# Fitting a minibinder to an alpha/beta hydrolase

The surface covered by the binder spanned helix, strand and loop segments of a bacterial alpha/beta hydrolase, and mixed nonpolar side chains with acidic ones. All structures and binding outcomes here came from computed predictions of the interface, not from measurement.

Target sequence: MTPKLVIVPGLGDSGPDHWQTLWEQKFGASRVRHDDPENPTPQGWSARLQQVIEATPGDLILVGHSCGVLTIVHWAELYGGHLRVRGALLVGPTDAEQADMPALYPAVCQMAPVPLSPLPFPALVIASENDPYAGFERAEFFAQAWEAEFMTAGEAGHINTESGHGDWPDGEMLLSEAMHAWTPPDFVRL

Starting binder, 66 residues: MLRVERFLNEEQKRKFRHFFSEYLEASRAGDSARLRSTRSALHFFFRNQSPEFLRLLDEELDARSI

Predicted structure:
Amino acid sequence: MTPKLVIVPGLGDSGPDHWQTLWEQKFGASRVRHDDPENPTPQGWSARLQQVIEATPGDLILVGHSCGVLTIVHWAELYGGHLRVRGALLVGPTDAEQADMPALYPAVCQMAPVPLSPLPFPALVIASENDPYAGFERAEFFAQAWEAEFMTAGEAGHINTESGHGDWPDGEMLLSEAMHAWTPPDFVRL
Amino acid sequence: MLRVERFLNEEQKRKFRHFFSEYLEASRAGDSARLRSTRSALHFFFRNQSPEFLRLLDEELDARSI
């Protein structure tokens, strides 16, 4: 009936108060959990995402935050997508190529270069105008390259626990609208 | 009822009124960042509407900005 969410956290995983964790609990989502959440690699993190996709039945919507967005786009490049992945919500993409990233989070640099191919599924990028880990114009550039829809969250920091979103009710409404467009009702034929 | 609502079915009106109410609250609070994010949400929800609708939407939002 409703497609299942696959939560794709960023660097350091998402803590118990993060909106991704609250959405996981509220919606019964599947979740990517890496052996080492502090060591993002394109191949390793994409492989774990692929495993979760294969283990999760039905139509899927990917929900990525930060380095989790990078995981989704690397996975799409390496695996070509998946038939059951019907769309992706891409929140606060991290710019692994940002000039100060080696000083901030050197492990994130392993996710460079960021793939710039069109995604094989529809996507919505939600970017914050004051995100310290990606310039707003960079996030818009990524969305254009990925052929994703793009919108501003205003000045929402990194859209994480620290920026104070709780379970992010407006994000839930945006996701619901996107999913409705990406996945027709179960009984609709062609 | 606002002119933009004439284009919407009842489910769409409910979503419009939710974000429009958030926009009005942000305007009263002088919260320009929330005005931008709420306008962005309204444009996303109604992106497939006619150019006439989108023009009228922006007129209503501009009339109520800070």

Each step edited the best design so far, called the parent, and was compared with it.

## The third helix and the loop beyond it

The first step was F to A at position 44, in the binder's third helix: a predicted regression from the parent. The edit reduced an aromatic side chain to a methyl group, but neither design could be placed reliably on the target, so contacts could not explain the result. The binder kept F44.

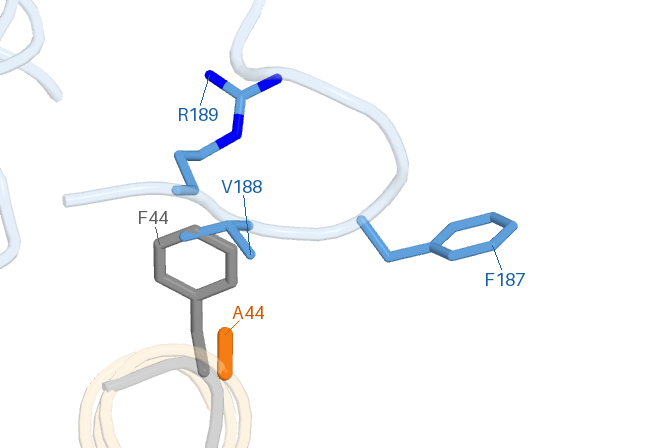
F to A at position 44, with the old binder laid onto the new pose, the old side chain gray, the new one orange, and target F187, V188 and R189 blue. The close-ups each come from a single predicted structure, whose polar contacts are dashed; the text goes by what most predictions agree on, which may be fewer bonds.

Next, A to S at position 33 was examined, and predicted binding was enhanced. The binder now took a definite pose, with its S33 resting against target E155 and hydrogen bonding to that residue's backbone. Serine's hydroxyl, which alanine lacks, may have helped fix the third helix against this target loop. The edit was carried forward.

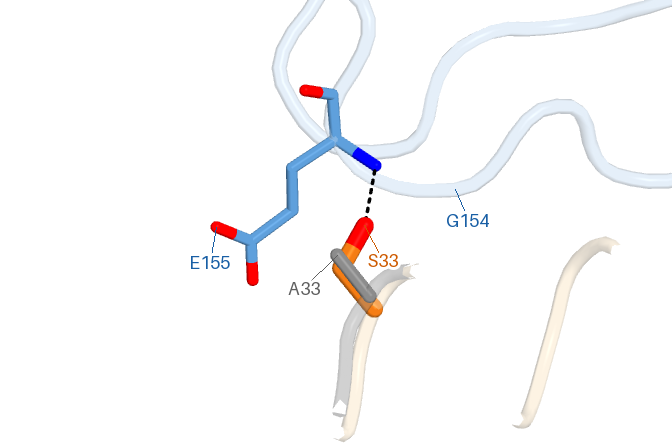
A to S at position 33, with target G154 and E155.

A variant with F to H at position 45 and R to N at position 47 was built from the parent, and was modelled as a far weaker binder. Binder F45 had lain against target M173, L174 and E177, while R47, in the following loop, had formed salt bridges with target E149 and E177. The variant had no dependable pose. Lost nonpolar contact, lost charge or both could have been responsible, and neither edit was kept.

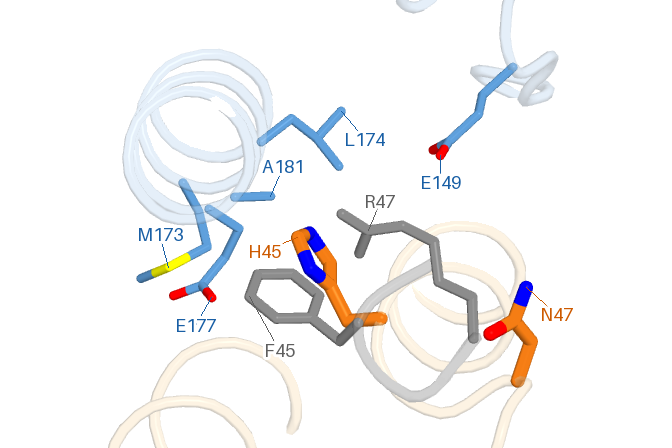
F to H at position 45 and R to N at position 47, with target E149, M173, L174 and E177.

With A to M at position 41 in place, the binder was predicted to outbind the parent. Alanine had only grazed target M151 and L174, whereas methionine settled against both and reached D170. Binder S40 also gained contact with target T152, and binder F44 with target M151, although binder F45 left target L174. The longer, flexible side chain probably filled spare room under the third helix. This variant became the parent.

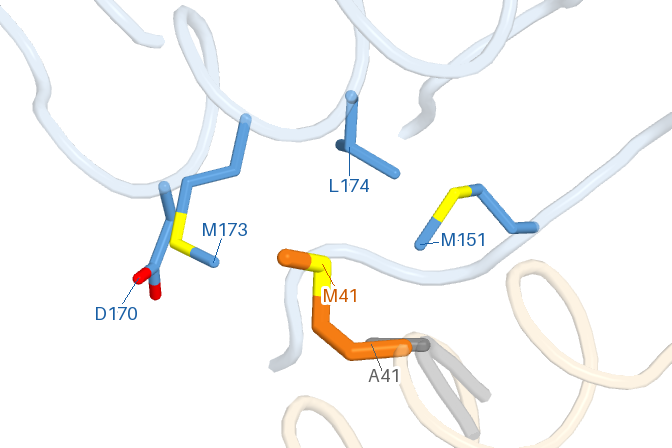
A to M at position 41, with target M151, D170 and L174.

R to G at position 47 sent predicted binding sharply down. Glycine had no side chain to replace arginine's salt bridges with target E149 and E177, and the binder's placement became uncertain. The parent stood.

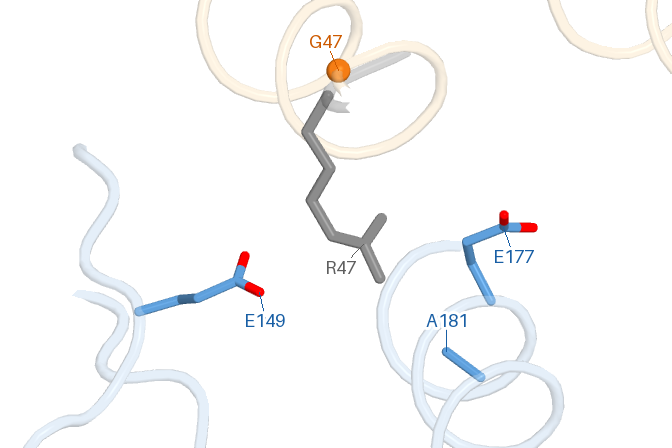
R to G at position 47, with target E149, E177 and A181.

As long as F to I at position 44 was included, the binder was expected to fall far short of the parent. The ring had nestled among target L124, M151, L174, E177 and A178, and with isoleucine no reliable pose emerged. Since isoleucine is also hydrophobic, size or shape seemed to matter. The edit was dropped.

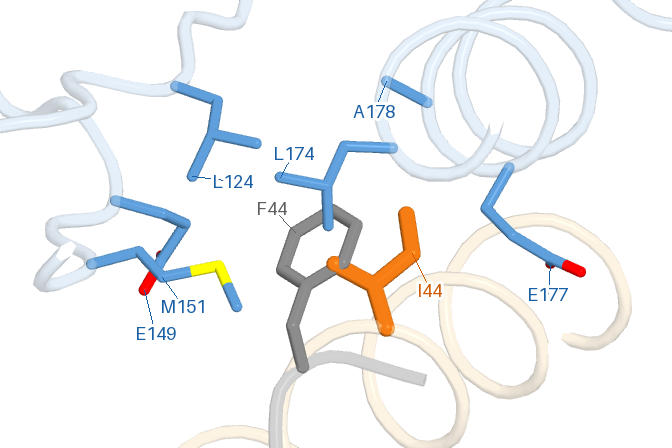
F to I at position 44, with target L124, M151, L174 and A178.

Then came S to L at position 40: a large predicted regression. Serine had sat against target M151 and T152 and hydrogen bonded to the T152 backbone. Leucine lacks the hydroxyl and may have been too bulky for so close an approach. The variant could not be confidently positioned and was set aside.

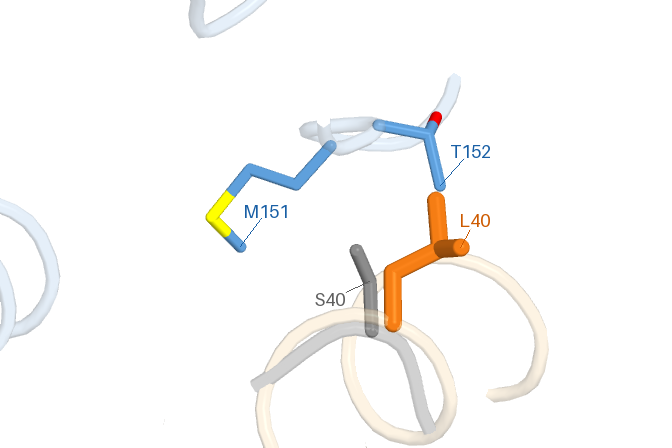
S to L at position 40, with the variant laid onto the parent's pose beside target M151 and T152.

When F to V at position 44 was examined, computed binding was greatly diminished. The pose was again uncertain, and the small, branched valine probably could not span the patch from target L124 to A178 as the ring had. Phenylalanine stayed.

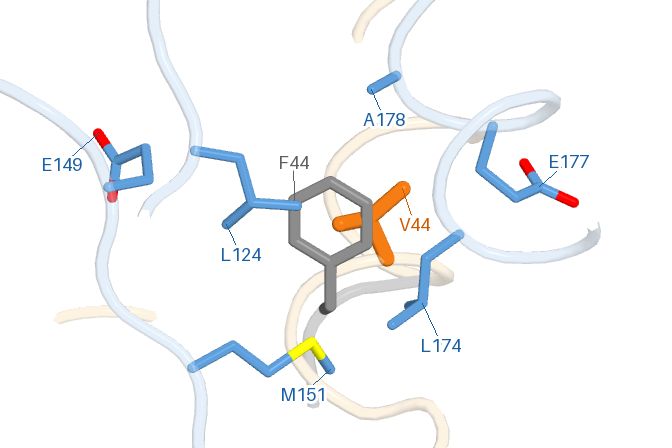
F to V at position 44, with target L124, M151, L174 and A178.

## Around the rim of the site

The variant with R to K at position 36 was predicted to be much the weaker binder and was discarded. From the third helix, arginine had leaned on target E129 and formed salt bridges with both E129 and E155. Lysine kept only the bridge to E129. Charge alone seemed insufficient without arginine's reach and broad guanidinium group.

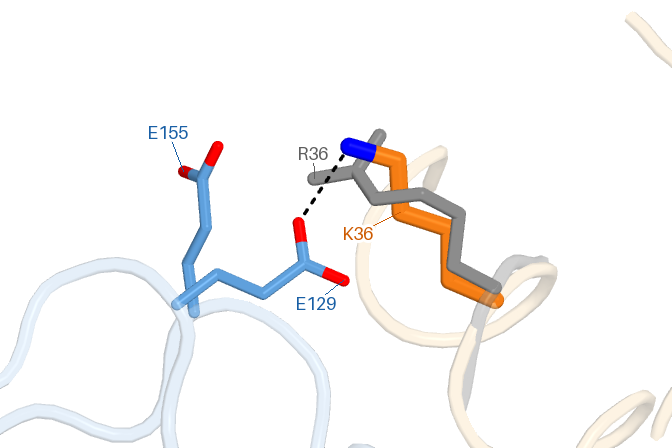
R to K at position 36, with target E129 and E155.

With F to M at position 45, the modelled binder appeared to roughly match the parent. Methionine kept the contact with target E177 but not M173. Binder M41 also lost contact with target M151, and binder R47 its salt bridge to target E177. The contacts did not explain why these losses cost so little. The parent was retained.

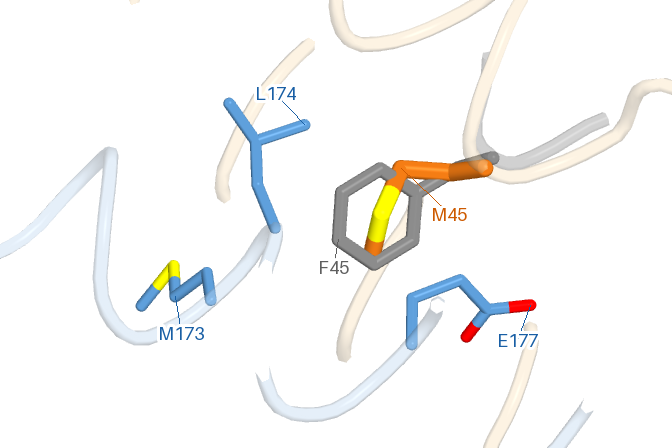
F to M at position 45, with target M173, L174 and E177.

H to E at position 18, together with S to A at position 33, took predicted binding far down. Histidine, on the second helix, had touched target M173, while glutamate found no lasting partner and added negative charge near an acidic surface. Alanine still touched target E155 but lost the backbone hydrogen bond. Binder K15 also lost its salt bridge to target E177, and binder S40 its packing against target T152. The earlier step at position 33 suggested that losing serine contributed, but the share due to position 18 was unknown. Both edits were dropped.

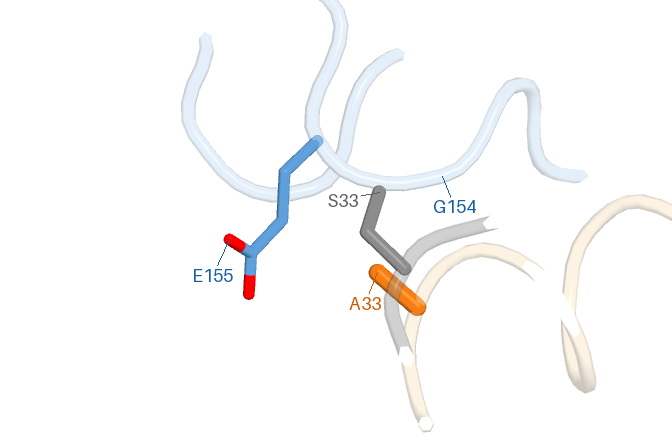
S to A at position 33, with target G154 and E155.

Carrying R to Y at position 47, the binder was expected to underperform the parent by a wide margin. No trustworthy pose remained, suggesting that a large neutral side chain could not replace the positive charge between target E149 and E177. Arginine was kept.

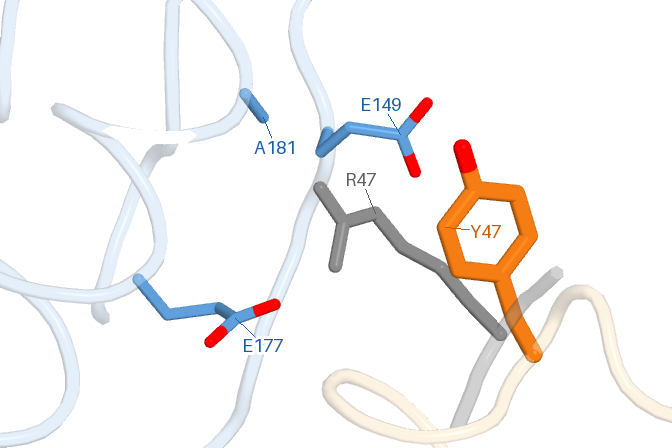
R to Y at position 47, with target E149, E177 and A181.

The next step was R to E at position 47: a steep computed regression, also discarded. The salt bridges gave way to a negative charge close to target E149, which probably repelled it. Packing was also lost between binder S40 and target T152, and between binder F44 and target M151.

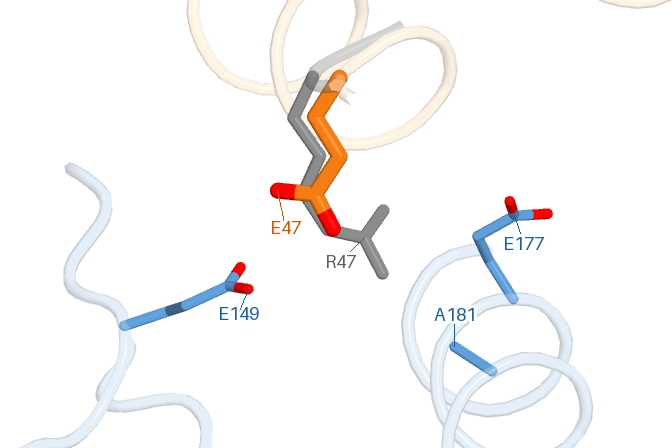
R to E at position 47, with target E149, E177 and A181.

## The faces of the second and third helices

Here F to K at position 19 was examined, and it enhanced predicted binding. Phenylalanine, on the second helix, had rested on target M173. Lysine preserved that contact and added a salt bridge to target D170, as suits a hydrocarbon chain with a charged tip. This apparently outweighed the lost contact between binder F44 and target M151, and the edit was carried forward.

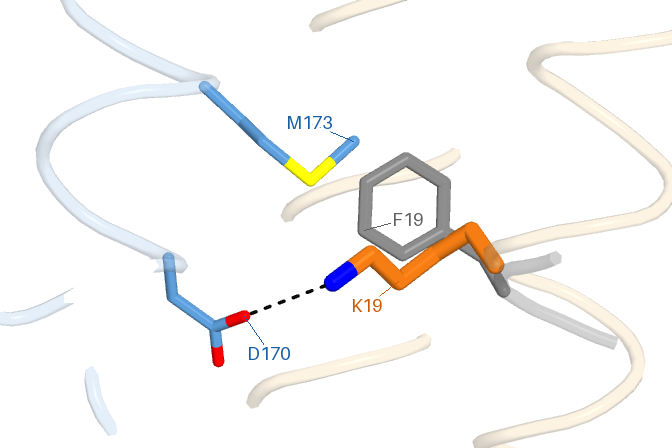
F to K at position 19, with target D170 and M173.

Built from this parent, the variant with R to D at position 36 was modelled as far weaker. The bridges to target E129 and E155 disappeared, and aspartate put a like charge beside E129, probably turning attraction into repulsion. The parent was unchanged.

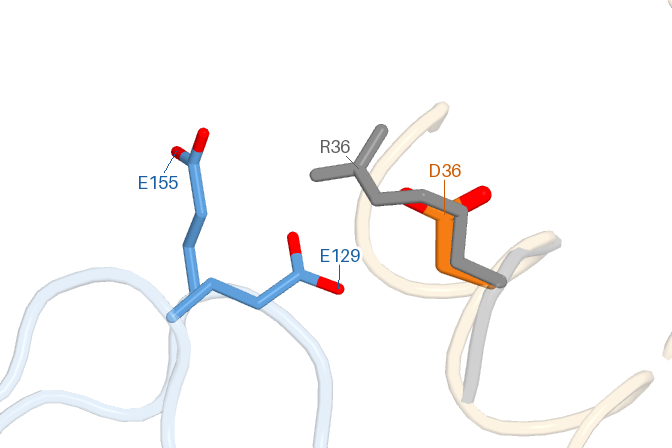
R to D at position 36, with target E129 and E155.

With S to Y at position 37 and T to I at position 38, the binder was predicted to outbind the parent. Serine had touched only target A153, whereas tyrosine spread across M151, A153 and D170 and hydrogen bonded to target W168. Neither residue at binder position 38 made a persistent target contact. Tyrosine's ring and hydroxyl offered a plausible explanation, but neither edit was tested alone, so the gain belonged to the pair. Both were kept.

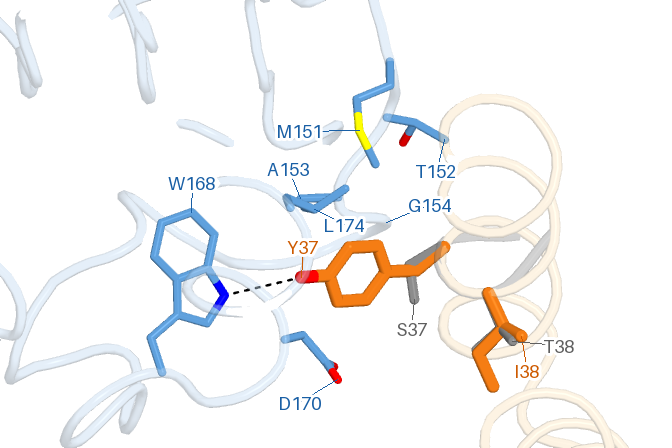
S to Y at position 37 and T to I at position 38, with target M151, A153, W168 and D170.

M to R at position 41, combined with F to I at position 44, brought predicted binding far below the parent's. Methionine had lain against target D170 and L174, with the phenylalanine ring on the neighbouring nonpolar patch, and the variant had no well-defined pose. Isoleucine alone had already been very costly in an earlier parent, so this step said little about arginine. Neither edit was adopted.

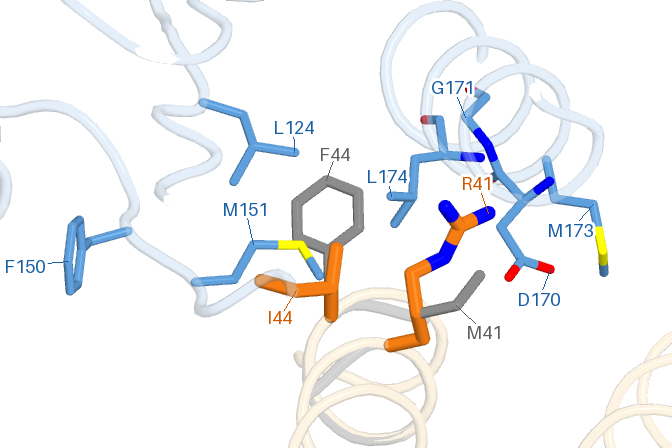
M to R at position 41 and F to I at position 44, with the variant laid onto the parent's pose beside target L124, M151, D170 and L174.

## The whole interface

The best design carried A to S at position 33, A to M at position 41, F to K at position 19, S to Y at position 37 and T to I at position 38. It had a confidently modelled interface and was predicted to bind far better than the start.

Final binder: MLRVERFLNEEQKRKFRHKFSEYLEASRAGDSSRLRYIRSMLHFFFRNQSPEFLRLLDEELDARSI

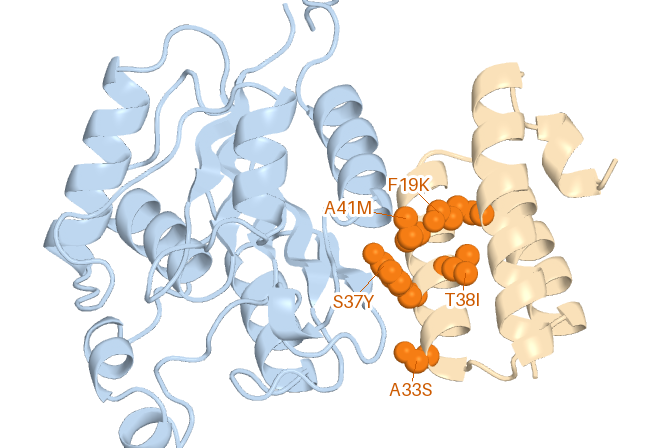
The final complex, with the target pale blue, the binder pale orange and side chains that differ from the start as orange spheres.

At the centre, the predictions favored large nonpolar side chains around target L174: methionine at binder position 41 and phenylalanine at 44, with either tolerated at 45. Along the target's strand and loops, they favored serines at binder positions 33 and 40 for backbone hydrogen bonds, and tyrosine at 37, tested only alongside isoleucine at 38.

At the acidic rim, they favored positive charge: binder R36 for target E129 and E155, binder R47 for target E149 and E177, and binder K19 for target D170. Binder K15 and R34 also formed salt bridges, but were never edited. The predictions argued against smaller aliphatic residues at binder position 44, leucine at 40, neutral or acidic replacements at 47, and aspartate or even lysine at 36.